Q: What chemical problem does this site on the anti-sigma-B factor antagonist of Staphylococcus aureus pose?

The target sequence: MNLNIETTTQDKFYEVKVGGELDVYTVPELEEVLTPMRQDGTRDIYVNLENVSYMDSTGLGLFVGTLKALNQNDKELYILGVSDRIGRLFEITGLKDLMHVNEGTEVE

The starting minibinder, 66 residues long: SAEEFVGYLKDLLEQAKKSGKFSKIILTILSNFVKKAEELLENGEMTEEVQKELRAFFLIIIENNN

Backbone model:
């Protein structure tokens, strides 16, 4: 229960700034915030992870569920500020090609 | 072994495609996942730690999206 979550609603997108650790214990807090955003069909979502020190597959699962809901309304998910370690998770799972991850290797 | 793990994922992907339970975006995610796993195996990067993380991710996706 130790996430810091700041939200901003812009004309064309939501911005969600997250701080702390994303795991099975904290993901529900972020899911509560993302659920109305990903379901309303109005905006892309930018999730800023620059202050996230740890993330595991539970966090990735949340972003997959968010992408699935956004895809139904032709909206996109952007992931910003990922560390090398967290970026590695997006890379080894192949999610980098489907989520607009700001830190990663180019597609070969 | 790492080869057996990747073969298992490939079998599960084929079952997911045939089942009709999963949306197109989820099948695309699973396909990219398996493709990346094959690349990691070929490059010698499929360590036990990586396998553990990929297994956890795969299970989460299957459980939450069928």
């Amino acid at each position: 229960m130790n996430l810091n979550i700041e939200t901003t609603t812009q004309d064309k997108f939501y911005e969600v700034k997250v701080g702390g650790e994303l795991d099975v214990y904290t993901v529900p807090e972020l899911e509560e915030v993302l659920t109305p955003m990903r379901q309303d069909g109005t905006r892309d979502i930018y999730v800023n992870l620059e202050n996230v020190s740890y993330m595991d597959s539970t966090g990735l699962g949340l972003f997959v569920g968010t992408l699935k809901a956004l895809n139904q309304n032709d909206k996109e998910l952007y992931i910003l500020g990922v560390s090398d370690r967290i970026g590695r998770l997006f890379e080894i799972t192949g999610l980098k090609d489907l989520m607009h991850v700001n830190e990663g290797t180019e597609v070969e | 072994s790492a080869e057996e793990f990747v073969g298992y994922l490939k079998d599960l992907l084929e079952q997911a495609k045939k089942s009709g339970k999963f949306s197109k975006i989820i099948l695309t995610i699973l396909s990219n996942f398996v493709k990346k796993a094959e690349e990691l195996l070929e490059n010698g990067e499929m360590t036990e730690e990586v396998q553990k993380e990929l297994r956890a991710f795969f299970l989460i996706i299957i459980e939450n999206n069928n």

A: A binder must cover a largely nonpolar, helical surface, including target L60, V64, I92 and L95, while accommodating charged neighbors such as K68, R88 and E91. This one faces it with helices 2 and 3. All structures and binding effects discussed here are computed, not measured.

Q: What does the binder mutation N32→Q do?

A: N32, in helix 2, only grazes target T93, G94, D97 and L98. Predicted binding is essentially unchanged, so the starting design remains the incumbent, the best so far. Glutamine meets target G94 and hydrogen-bonds to D97, but losses elsewhere may offset this.

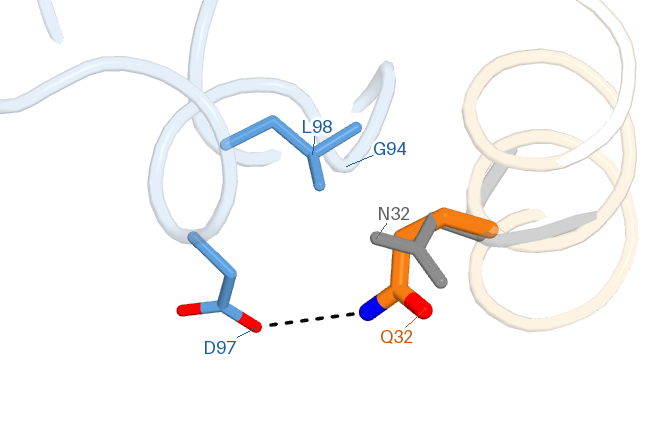
N32→Q beside target G94, D97 and L98, with the old side chain gray, the new one orange and target residues blue. Here and below, any dashes link polar atoms that lie close in one sampled model; a bond that most other predictions lack is treated as absent in the text.

Q: And N32→T?

A: Replacing the same loosely engaged asparagine, this mutant has higher predicted affinity and becomes the incumbent. Threonine rests against target G94, D97 and L98. Its compact, branched side chain may fit better beside the target's loop, although binder T28 and I29 lose some packing.

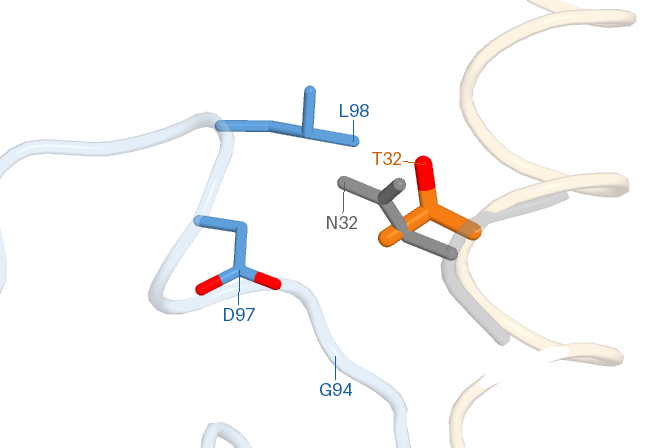
N32→T with target G94, D97 and L98.

Q: With T32 in place, what about I25→N?

A: I25, in helix 2, lies against target K68 and N71. Computed binding goes down, and isoleucine stays. Asparagine only brushes K68. The lost packing may matter in this particular background, though that does not establish a general need for bulk here.

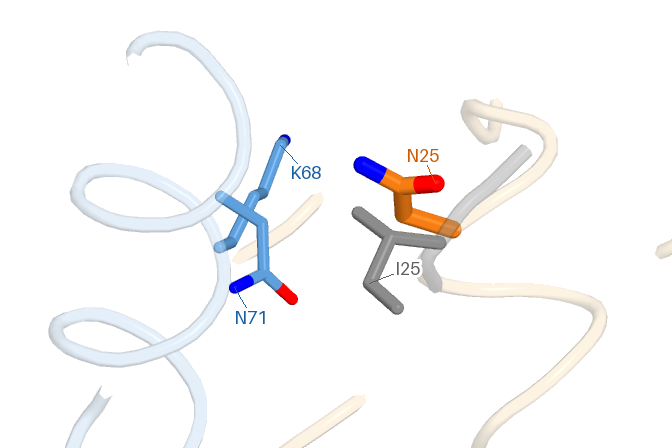
I25→N with target K68 and N71.

Q: How do E48→P and E53→K fare together?

A: Both sit in helix 3. E48 has no lasting target contact, while E53 hydrogen-bonds to target S57 and touches L89. The calculation has no real preference, so neither is kept. P48 stays out of contact, and K53 meets target I92 while retaining the backbone hydrogen bond to S57, which may explain why charge reversal is tolerated.

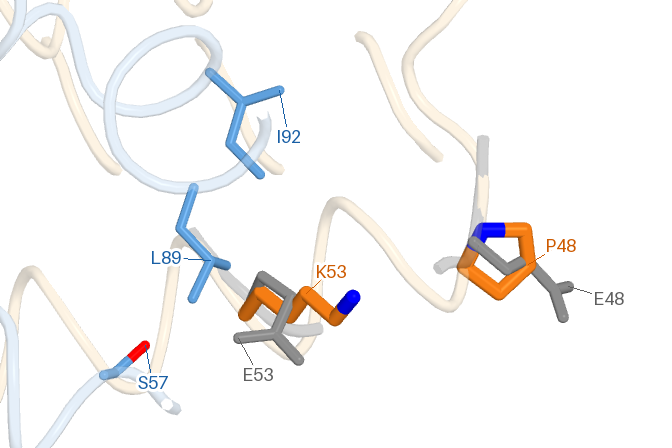
E53→K and E48→P, with target S57, L89 and I92.

Q: What about L40→M with I60→H?

A: L40, in helix 2, contacts target I92, and I60, in helix 3, contacts target S57. Predicted binding is sharply reduced, and the pair is dropped. Methionine still reaches I92, histidine shifts to target T58 and G61, and binder T32 and K36 lose packing. Helix 2 may sit less snugly, but this mutant cannot show which mutation is responsible.

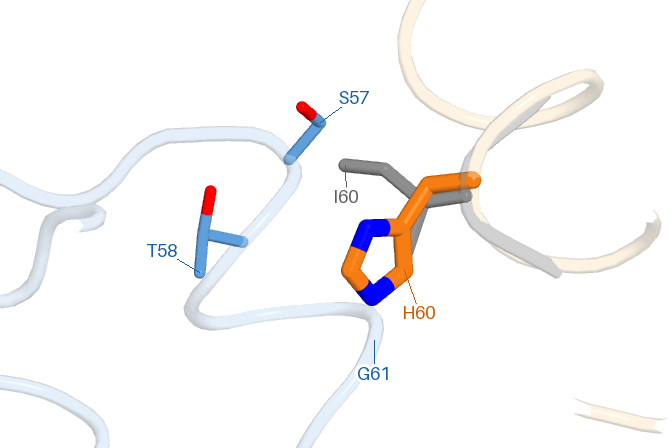
I60→H with target S57, T58 and G61.

Q: What follows from S23→D and I25→F?

A: S23, in a binder loop, hardly reaches target K68, while I25 touches K68 and N71. This mutant is a better predicted binder and takes over as incumbent. Aspartate forms a salt bridge with K68, and phenylalanine lies against target L67 and K68. Lysine offers both a charged tip and a hydrocarbon stem, so the pair plausibly suits both parts, though their contributions are not separated.

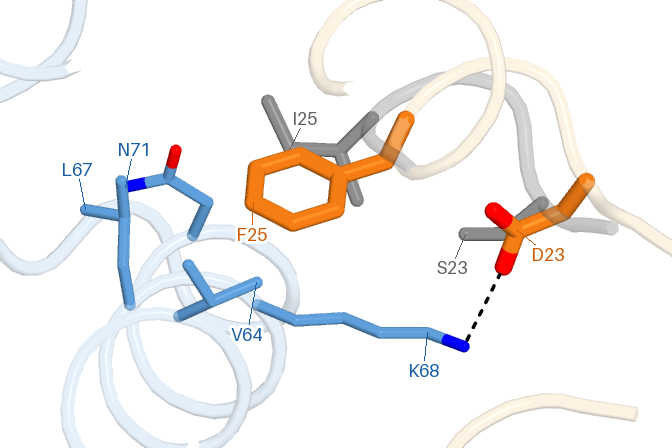
I25→F and S23→D, with target V64, L67, K68 and N71.

Q: How does A56→P compare?

A: A56, in helix 3, skims target S57. The mutant is disfavored by the calculation, so alanine remains. Proline makes closer contact with S57, but the salt bridge from binder E45 to target R88 disappears. Lacking a backbone amide hydrogen, proline probably strains the helix.

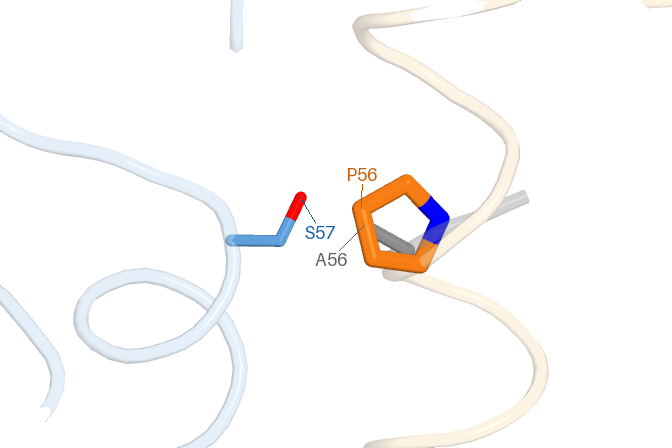
A56→P with target S57.

Q: And E53→H combined with F57→Q?

A: E53 engages target S57 and L89, and binder F57, in helix 3, covers target L60, V64, T93 and L95. Predicted affinity is far lower, and neither mutation is retained. H53 touches target S57, L89 and I92. Q57 hydrogen-bonds to the backbone of S57 and keeps L60, but gives up V64, T93 and L95. Removing an aromatic ring from this greasy patch is the likeliest cause, although F57→Q is not isolated.

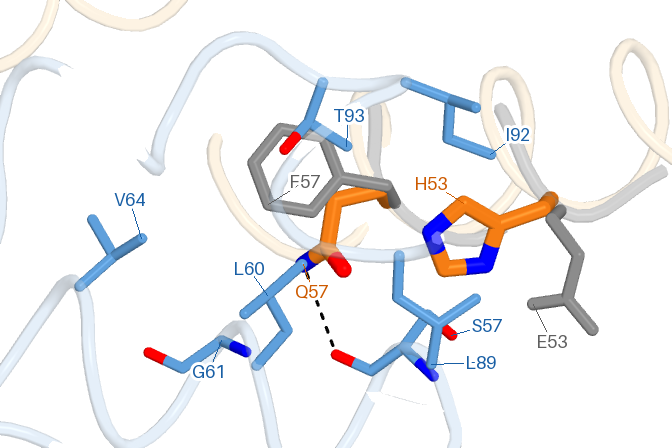
F57→Q and E53→H, with target S57, L60, V64, L89, I92 and T93.

Q: What happens with S31→A and F33→A?

A: In helix 2, S31 has no persistent target contact and F33 leans on target T93. Computed binding goes up, making this the incumbent. A31 remains out of contact, A33 scarcely reaches T93, and binder V50 now meets target I92 as binder L54 leaves it. These contacts do not readily explain the gain. Alanine's preference for helices or relief of crowding might contribute.

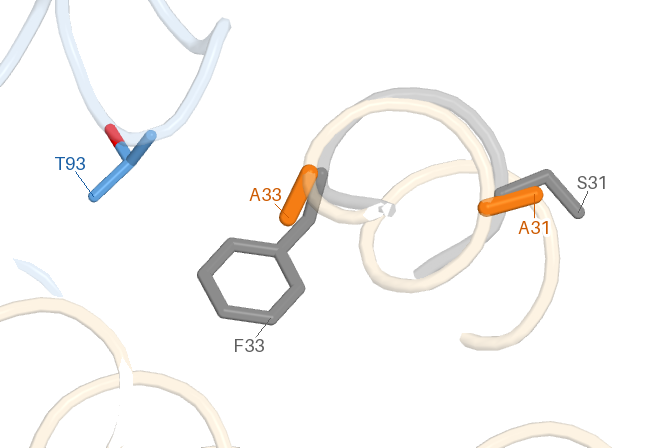
F33→A and S31→A, with target T93.

Q: What does I60→H do alone?

A: Binder I60 still rests on target S57. Predicted affinity is about level, so isoleucine is retained. Histidine touches target S57 and T58, apparently an adequate substitute. The earlier large drop may therefore reflect L40→M or the combination, though the incumbent has changed since then.

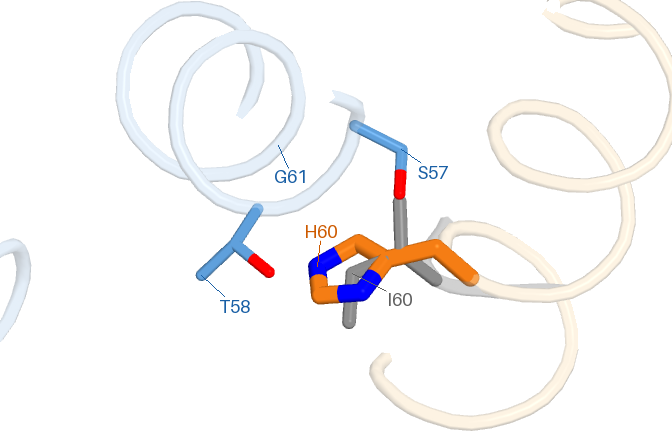
I60→H with target S57, T58 and G61.

Q: And E53→K alone?

A: E53 has a backbone hydrogen bond to target S57 and lies along L89 and I92. Computed binding holds steady, and the incumbent stands. Lysine preserves all these contacts, suggesting that the backbone and hydrocarbon portion matter more here than the charge.

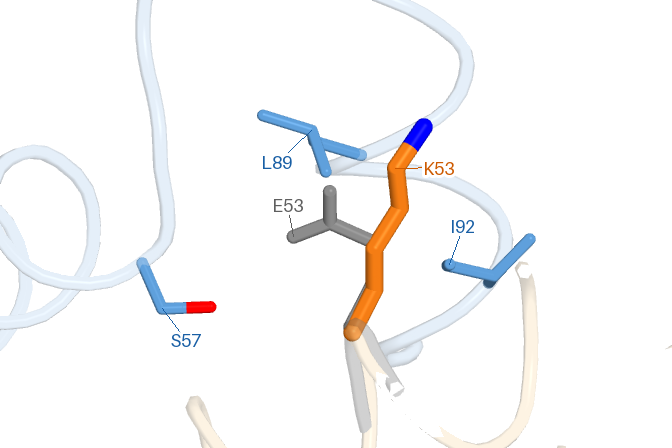
E53→K with target S57, L89 and I92.

Q: How about L54→H?

A: L54, in helix 3, touches target T93. The mutant is neither favored nor disfavored, so leucine stays. Histidine hydrogen-bonds to the backbone of target I92, while backbone hydrogen bonds to target S57 are lost, possibly an even trade.

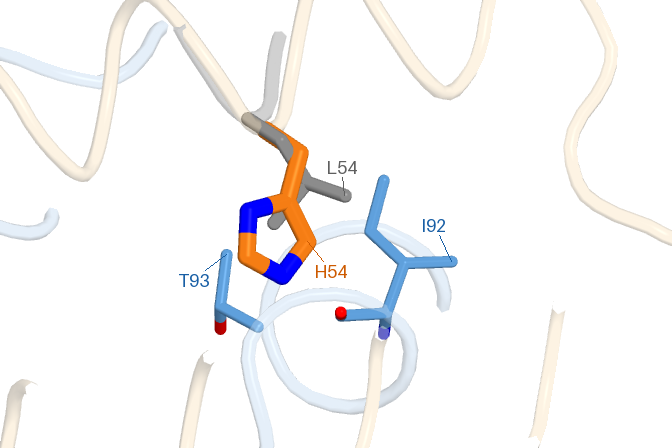
L54→H with target I92 and T93.

Q: What comes of V6→I with F25→S?

A: V6, in helix 1, makes no regular target contact, and F25 covers target L67 and K68. Predicted binding is about the same, and neither is adopted. I6 makes no steady contact either, and serine only grazes K68, but binder I26 picks up packing there. That compensation, with binder D23 now present, may explain why serine is tolerated where asparagine earlier is not. The ring appears dispensable in this setting.

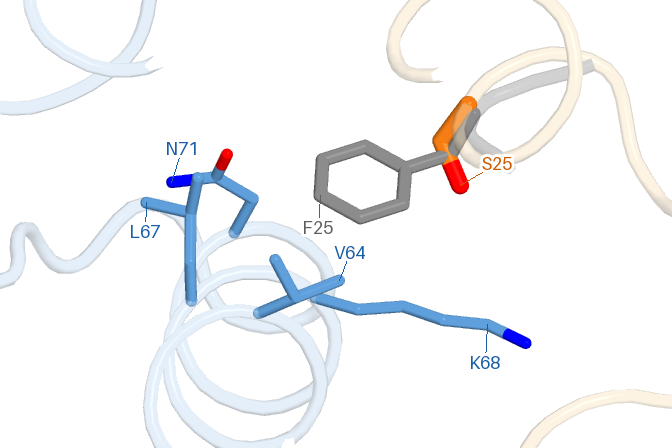
F25→S with target V64, L67, K68 and N71.

Q: What about A56→S?

A: A56 makes only glancing contact with target S57. Predicted affinity hardly moves, and alanine is kept. Serine touches S57 just as lightly, consistent with proline's penalty arising from its backbone constraints.

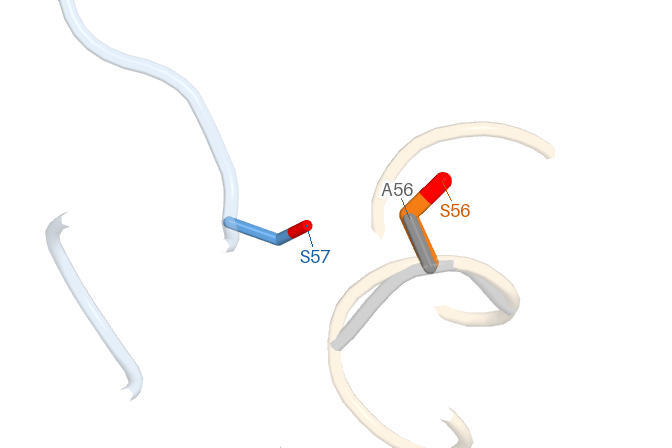
A56→S with target S57.

Q: How does K36→V fare?

A: K36, in helix 2, stretches across target E91, I92 and G94 and forms a salt bridge with E91. The mutant is a comparable predicted binder, leaving the incumbent in place. Valine keeps only the I92 contact. The salt bridge may add little because pairing charges also costs them hydration.

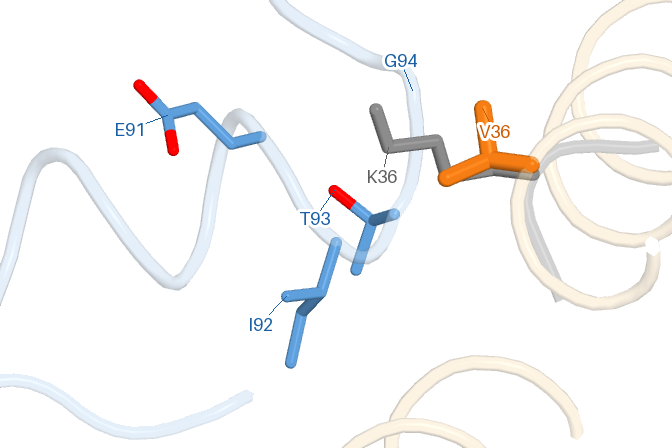
K36→V with target E91, I92, T93 and G94.

Q: What does I26→Y do?

A: I26, in helix 2, lightly brushes target V64 and K68. This is a poorer predicted binder and is set aside. Tyrosine contacts both more fully, so local packing does not explain the decline. Its bulk may shift the binder, as the salt bridge from binder E45 to target R88 is lost, but neutral mutants lose that too.

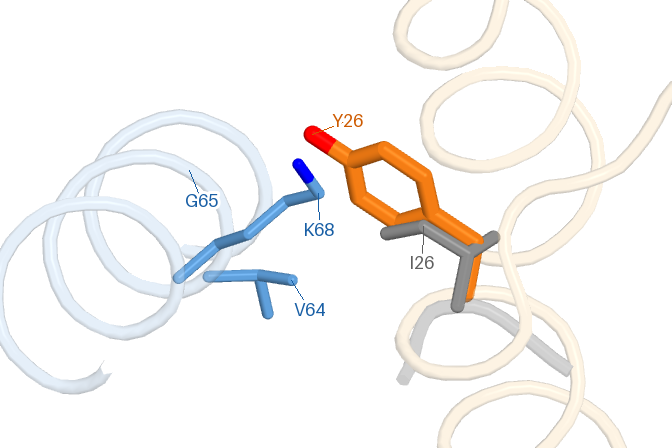
I26→Y with target V64, G65 and K68.

Q: And E53→N with L54→W?

A: E53 engages target S57, L89 and I92, while L54 meets target T93. Computed binding goes down steeply, and both are discarded. Asparagine keeps S57 and L89 but loses I92, and tryptophan trades T93 packing for a hydrogen bond to the I92 backbone. Histidine makes that bond without penalty, so tryptophan's size may be the problem, though E53→N could share responsibility.

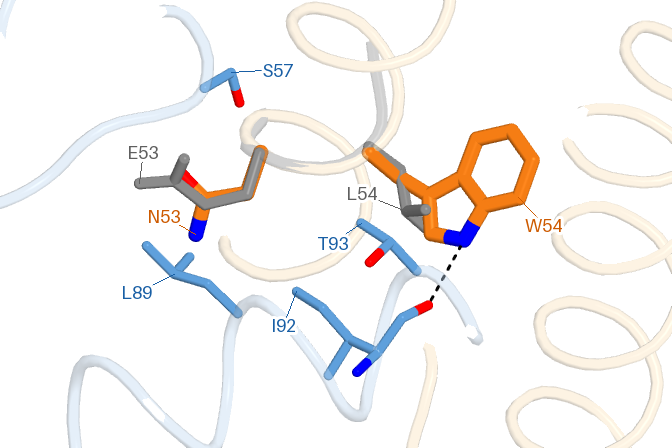
E53→N and L54→W, with target S57, L89, I92 and T93.

Q: Which design is best overall?

A: The incumbent carrying S23→D, I25→F, S31→A, N32→T and F33→A. Its predicted affinity is far higher than the starting design's, and its interface is modelled with confidence.

Its sequence: SAEEFVGYLKDLLEQAKKSGKFDKFILTILATAVKKAEELLENGEMTEEVQKELRAFFLIIIENNN

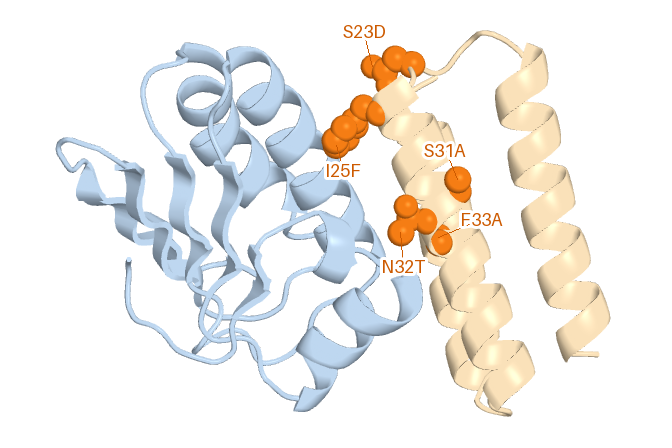
The final complex, with the target pale blue, the binder pale orange and side chains that differ from the start as orange spheres.

Q: What does this target want from a binder?

A: The predictions favor a nonpolar center. Binder F57 spreads an aromatic ring over target L60, V64, T93 and L95, supported by aliphatic side chains: binder I29 and I61 on target V64, and binder L40 and V50 on target I92. Around that center, they favor compact threonine at binder position 32, acidic D23 paired with F25 beside target K68, and alanines together at binder positions 31 and 33.

Some positions are permissive: the binder accepts valine at 36, lysine at 53, or histidine at 54 or 60 with little predicted change, so a salt bridge or hydrogen bond alone is a poor guide. The calculations argue against proline at 56, tyrosine at 26 and, at least without D23, asparagine at 25. The largest predicted losses come from pairs: M40 with H60, H53 with Q57, and N53 with W54. These suggest keeping the central ring and avoiding extra bulk beside target I92 and T93.